A nanobody against a RelE/StbE family toxin

The target was an addiction module toxin of the RelE/StbE family, also called a RelE/ParE family plasmid stabilization protein.

Target sequence: MRRLIWAKAFRRALKRIVKQRPDILPKVEKALRLLAEDPFHPELHSHKLKGQLERMWACSIDYDNRILFMFLKNPDSGADDVLLVSMGTHQEVY

Starting nanobody, numbered sequentially along the chain: QVQLQESGGGLVQAGGSLRLSCAASGSISSRSYMGWYRQAPGKQREFVAISLYRNTVYAGSVKGRFTISRDNAKNTVYLQMNSLEPEDTAVYYCNVITRDGDYWGQGTQVTVSA

Modelled complex:
């Protein structure tokens, strides 16, 4: 299991989006569970970003919504930590 | 490649403050991410803080007491540590994440006495 580290911006985005769309919460919870277990699970559609967001990754919550995350190396553990940076639509996260 | 030099560690009494600095030499773009980890005796190295594009992120145990900041002109990241407690005693490591790799400093000892 990887540790998930929650950025303040991610917490704020999650609170905002759930208030607007309460039905998205189970999808976010599933995505977070999968990120902790296997960030490359096919359902996440994880992909590495380029340019200014290099070393960053995005995965899908649903058709429109993404989680922006990055791996933080921890040389003392067998798996990297996952930093949850932001979430929202393509325009909101990029 | 990238070389990292930490400074600012030392011995301080509980309630005190220290400011850590980490200067990066070599080719580092403003798109690199800079941060801090720490390792207490007998424990795994743990995340402390990172300065990202448009964000700063803190471990829960240090939020409100520690402040990360960055001077891109000097390629230097700082960690202002206030309200220090004995539990903050650890070796603090600078970490720089670039396009080409991750780099770690040698660490600086912070010791907080009761």
């Amino acid at each position: 299991m990887r540790r998930l580290i929650w950025a303040k911006a991610f917490r704020r985005a999650l609170k905002r989006i759930v208030k607007q769309r309460p039905d998205i919460l189970p999808k976010v919870e599933k995505a977070l569970r999968l990120l902790a277990e296997d960030p490359f699970h096919p359902e996440l559609h994880s992909h590495k970003l380029k340019g200014q967001l290099e070393r960053m990754w995005a995965c899908s919550i649903d058709y429109d919504n993404r989680i922006l995350f990055m791996f933080l190396k921890n040389p003392d553990s067998g798996a990297d930590d996952v930093l949850l940076v932001s979430m929202g639509t393509h325009q909101e996260v990029y | 490649q990238v070389q990292l030099q930490e400074s600012g560690g030392g011995l301080v009494q509980a309630g005190g403050s220290l400011r850590l600095s980490c200067a990066a030499s070599g080719s580092i773009s403003s798109r690199s991410y800079m941060g801090w980890y720490r390792q207490a005796p007998g424990k795994q190295r743990e995340f402390v803080a990172i300065s990202l594009y448009r964000n700063t992120v803190y471990a829960g145990s240090v939020k409100g007491r520690f402040t990360i900041s960055r001077d891109n002109a000097k390629n230097t990241v700082y960690l202002q540590m206030n309200s220090l407690e004995p539990e903050d005693t650890a070796v603090y490591y600078c970490n720089v994440i670039t396009r080409d790799g991750d780099y770690w400093g040698q660490g600086t000892q912070v010791t907080v006495s009761a």

All structures and binding changes described here were predicted by computation, and none was measured.

The first candidate made the replacement R99→F in CDR3 of the starting design, which served as the reference. The binder's arginine had formed a salt bridge with target E54. With phenylalanine there, the complex was predicted to form less readily. No reliable pose emerged, but a neutral ring cannot pair with a carboxylate, so the lost charge was a plausible cause.

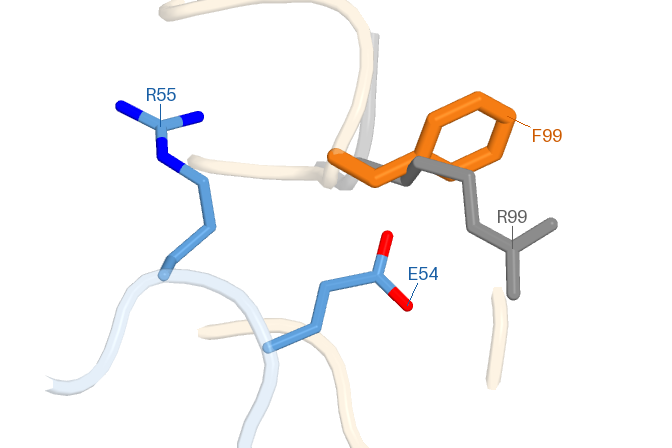
Binder R99→F overlaid on the reference pose near target E54 and R55, with the old side chain gray, the new one orange and target residues blue. The close-ups each come from a single predicted structure, whose polar contacts are dashed; the text goes by what most predictions agree on, which may be fewer bonds.

The next candidate tried R99→Y, removing the same bridge to target E54. Following this replacement, predicted binding was reduced. The binder again could not be placed with confidence, suggesting that a hydroxyl on the ring was no substitute for a positive charge.

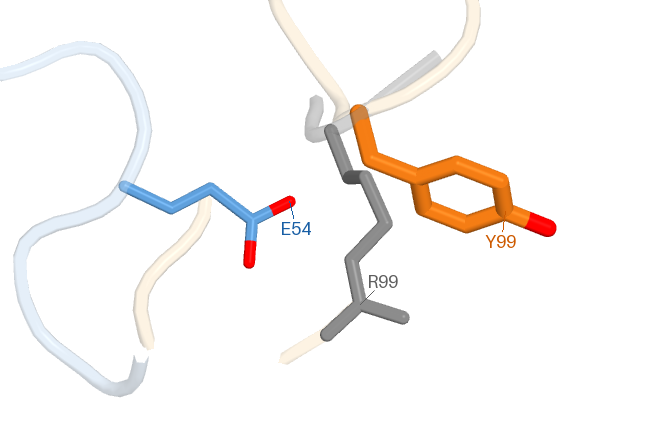
Binder R99→Y overlaid on the reference pose near target E54.

Y58→E changed a CDR2 residue that had no stable contact with the target. The variant was predicted to be better able to bind, and it became the reference. The glutamate found no lasting partner either, although binder Y37 gained a hydrogen bond to the backbone of target K73. An acid may have suited the neighborhood of target K8, but no salt bridge supported that reading.

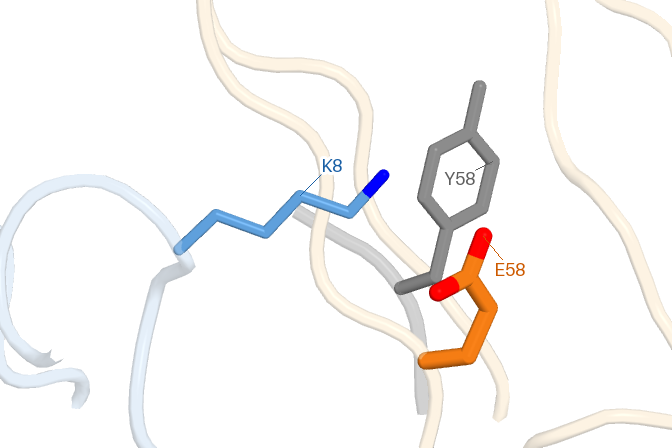
Binder Y58→E near target K8.

Y33→F removed the hydroxyl from a CDR1 tyrosine that lay against target M56 and M70. The complex was expected to form less readily. Its arrangement was uncertain, so a role for the hydroxyl could only be inferred.

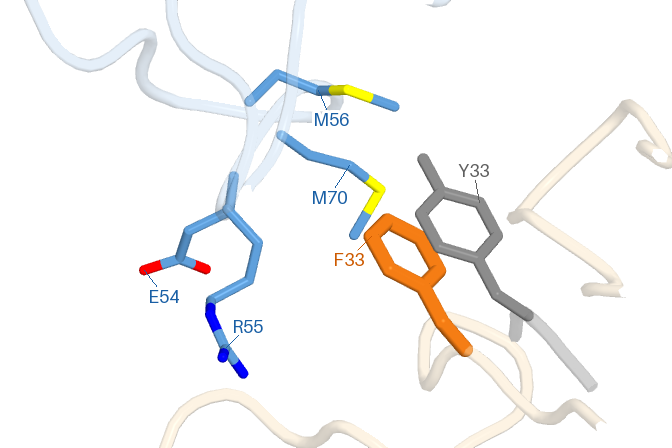
Binder Y33→F with target E54, R55, M56 and M70.

Y33→G took away the whole side chain that had met those methionines. Predicted binding was essentially unaltered, and the reference was kept. Glycine made no persistent contact, but binder L52 moved from target L83 to M70, perhaps compensating for the missing ring in this setting. Binder K63 also ceased to lie near the like charge of target R11.

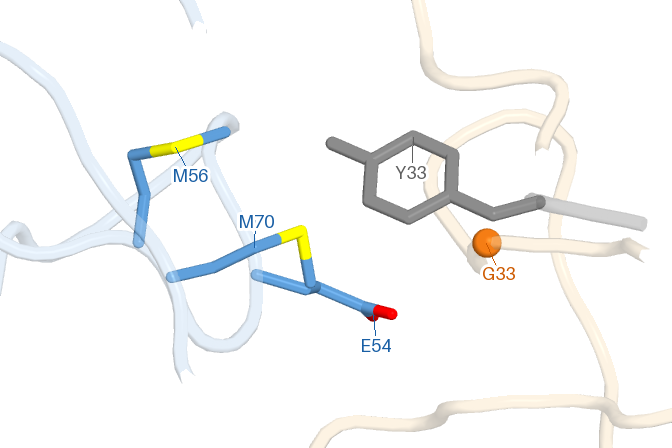
Binder Y33→G with target E54, M56 and M70.

Y33→I and R99→Y were then combined, altering both the ring against target M56 and M70 and the arginine paired with target E54. The binder was predicted to be far less able to bind. No dependable pose was found. R99→Y had been unfavorable alone and the branched isoleucine may have added to the cost, but its share was not isolated.

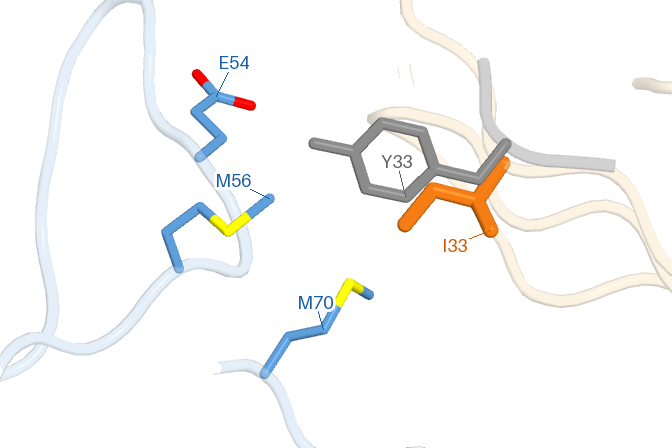
Binder Y33→I, from the paired replacement, overlaid on the reference pose near target E54, M56 and M70.

N55→F enlarged a CDR2 residue that only grazed target A9 and V85. The modelled complex formed less readily. With no trustworthy pose the cause remained open, though a rigid ring may have fitted poorly at this edge of the site.

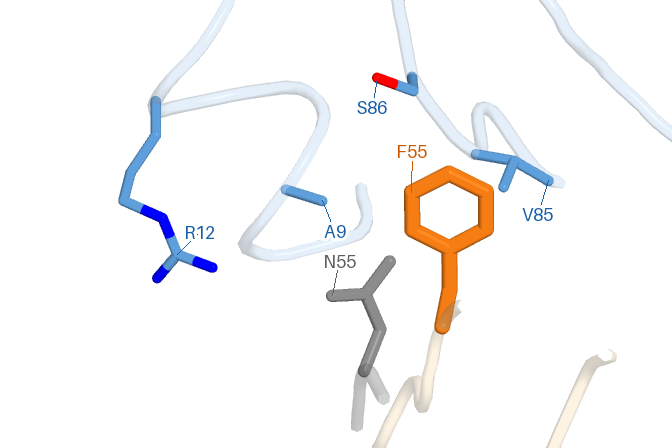
Binder N55→F with target A9, R12, V85 and S86.

V57→P replaced a CDR2 valine resting on target A7 and L83. Computed binding was about the same afterward, and the reference stood. Proline kept both contacts, as might be expected of another compact, nonpolar residue. Elsewhere, binder R45 lost its backbone hydrogen bond to target N74 and its packing on D76, while binder K63 drew away from target R11.

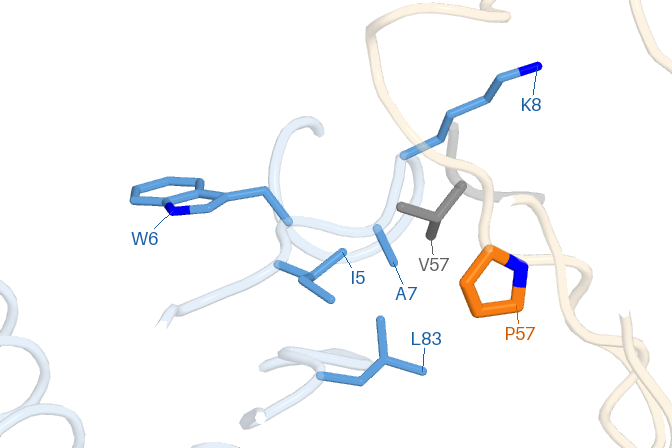
Binder V57→P with target I5, W6, A7, K8 and L83.

G101→P changed a CDR3 glycine that brushed target R55. This variant was expected to bind better, and it became the reference, carrying E58 with it. The proline had no regular contact with the target. Binder Y33 gained packing on target L53, binder L52 left target L83, and binder K63 no longer approached target R11. Since proline restricts a backbone that glycine leaves flexible, the gain may have come from holding the loop in a useful shape.

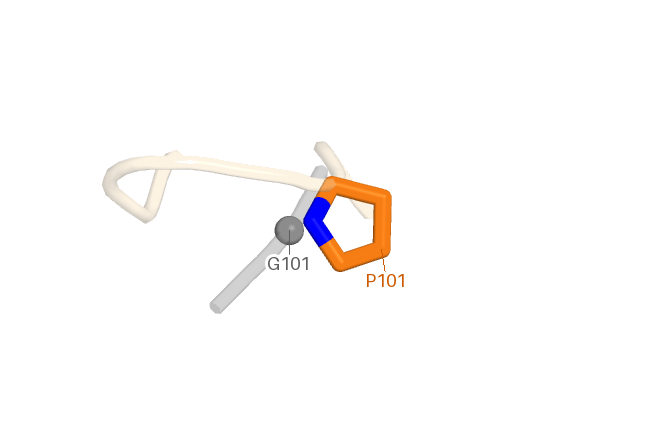
Binder G101→P, with the earlier binder overlaid on the new pose and no target residue close enough to draw.

The next candidate paired Y33→F with D100→S. The binder's tyrosine now lay on target L53 and M70, and its CDR3 aspartate formed a salt bridge with target K73. The complex was predicted to form less readily, and the pair was dropped. Phenylalanine packed against target R55 and M70, while serine held no contact. Both the missing hydroxyl and the broken bridge could have contributed.

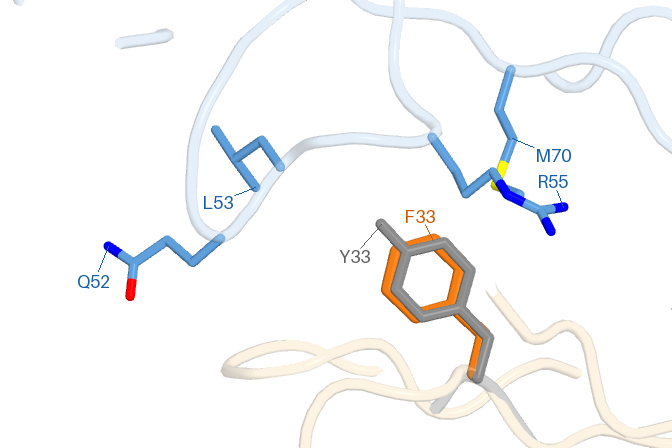
Binder Y33→F, from the paired replacement, with target Q52, L53, R55 and M70.

V57→L was tried with D102→N. The valine sat on target A7 and L83, while the CDR3 aspartate formed a salt bridge with target R55 and packed against K73. Following these replacements, predicted binding was greatly reduced. The model settled on no credible pose. Leucine may have crowded a small space, and asparagine lacked the charge for the bridge, but their effects could not be separated.

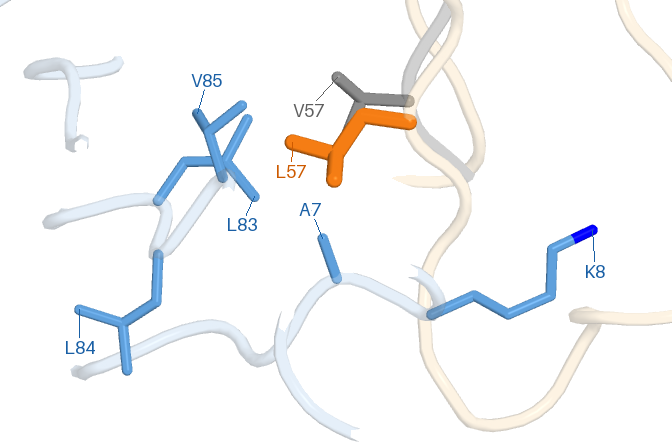
Binder V57→L, from the paired replacement, overlaid on the reference pose near target A7, K8, L83, L84 and V85.

Y33→G was made again, now in the reference containing P101, where the ring met target L53 and M70. This time the variant was predicted to be far less able to bind. Glycine made no stable contact and the pose shifted: binder L52 reached target M70, binder Y53 met target L53, and binder R31 formed a backbone hydrogen bond with target E54. A replacement tolerated earlier had become costly, possibly because the stiffer CDR3 left the interface more dependent on the tyrosine.

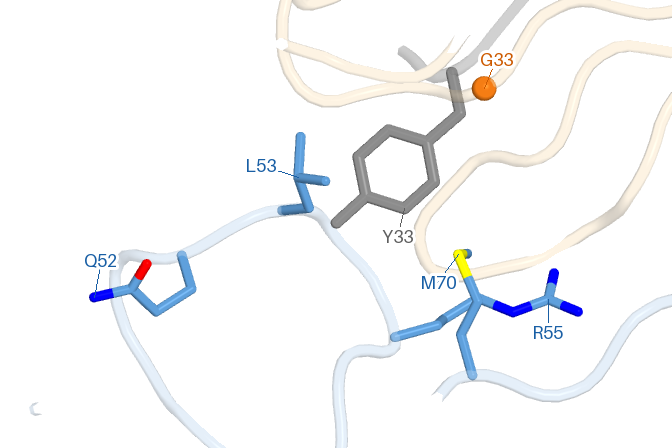
Binder Y33→G with target Q52, L53, R55 and M70.

R99→G and D100→A together removed the CDR3 side chains that bridged to target E54 and K73, respectively. The complex was expected to form less readily. Glycine only skimmed target R55, alanine had no lasting partner, and binder Y33 traded target L53 for R55. Loss of charge pairing was the likely reason, consistent with the earlier replacements at these positions.

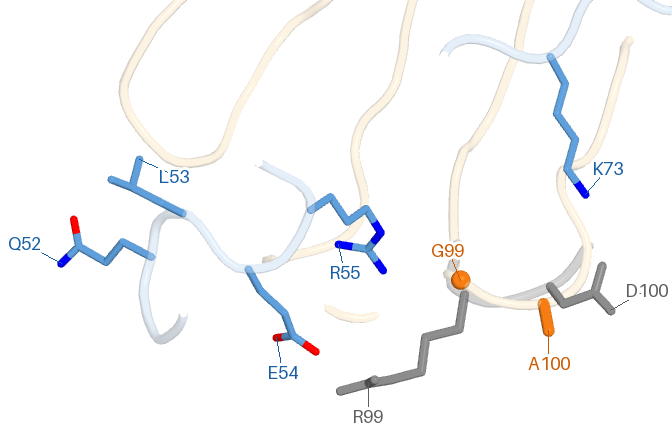
Binder R99→G and D100→A with target Q52, L53, E54, R55 and K73.

Y53→P and N55→R changed CDR2 residues that had no consistent target contact in the current reference. Predicted binding was enhanced, and both were carried into a new reference. Proline remained out of contact, while the binder's new arginine lay along target V85 and hydrogen-bonded to the backbone of V93. Binder V57 lost touch with target A7. Unlike the phenylalanine tried at position 55, arginine offered a flexible chain with a hydrogen-bonding tip, which may have suited this edge. Proline may also have shaped the loop, so neither replacement could take sole credit.

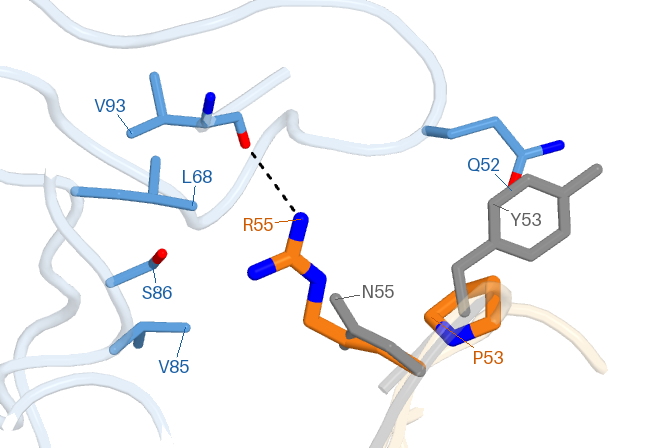
Binder Y53→P and N55→R with target Q52, L68, V85, S86 and V93.

Y33→D was combined with T98→Y. The binder's tyrosine now packed on target R55 and M70, and its CDR3 threonine made a backbone hydrogen bond to target R55. The variant was predicted to be much less able to bind, and was set aside. Aspartate formed a salt bridge with target R55 but did not reach M70, and the new tyrosine made only glancing contact with that arginine. Binder L52 lost target M56, binder I97 lost target R55, and binder R55 lost its bond to target V93. The new charge pair apparently could not repay the disrupted packing and hydrogen bonding.

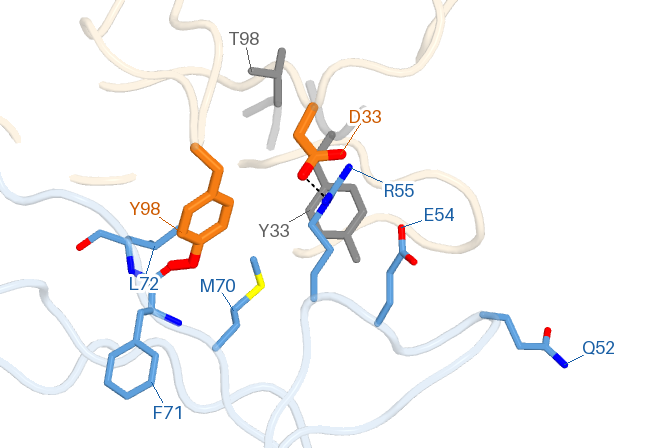
Binder Y33→D and T98→Y with target Q52, E54, R55, M70, F71 and L72.

R31→K exchanged a CDR1 arginine that by then had no stable target contact. The complex was predicted to form about as readily, and the reference was unchanged. Lysine packed against target Q52, but this conservative exchange seemed to add little.

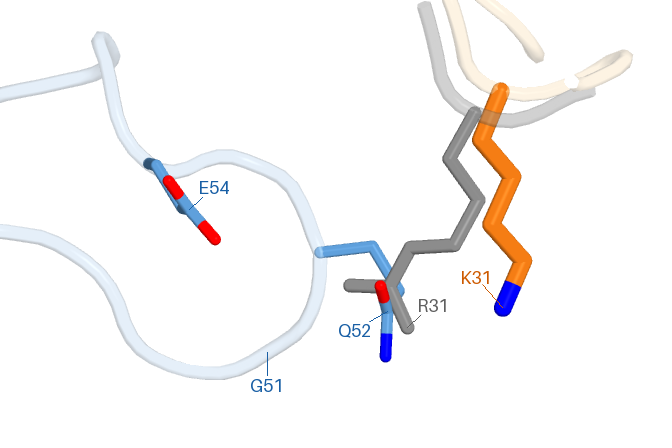
Binder R31→K with target G51, Q52 and E54.

The best design overall carried Y53→P, N55→R, Y58→E and G101→P. It was predicted to bind far better than the start, with moderate confidence in the modelled interface.

Final sequence: QVQLQESGGGLVQAGGSLRLSCAASGSISSRSYMGWYRQAPGKQREFVAISLPRRTVEAGSVKGRFTISRDNAKNTVYLQMNSLEPEDTAVYYCNVITRDPDYWGQGTQVTVSA

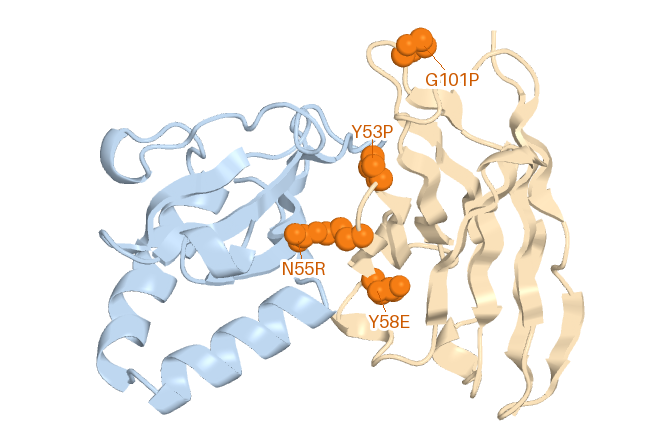
The final complex, with the target pale blue, the binder pale orange and side chains that differ from the start as orange spheres.

The predictions favored a binder that covered the target's nonpolar strand residues with complementary side chains: F47 on target I5, L72 and L83, a compact residue at 57 on target L83, and Y33 on target M70 and R55, with L52 nearby on the target's M56 loop. Binder I97 and the backbone of T98 also held target R55. Around these contacts, binder Q44 and R45 hydrogen-bonded to target R3, and the backbones of binder E58 and G60 paired with those of target K8 and W6. Arginine at binder 55, reaching target V85 and V93, was favored together with proline at 53. Glutamate at 58 and proline at 101 each helped, apparently without direct side-chain contact.

The predictions also favored keeping R99, D100 and D102 in the binder's CDR3. Every candidate that neutralized any of them fared worse, although D100 and D102 were never changed alone and none of these residues showed a salt bridge in the final model. The changes to avoid were aromatic residues at binder 99, phenylalanine at 55, and replacement of Y33, whose removal was tolerated only in an earlier reference.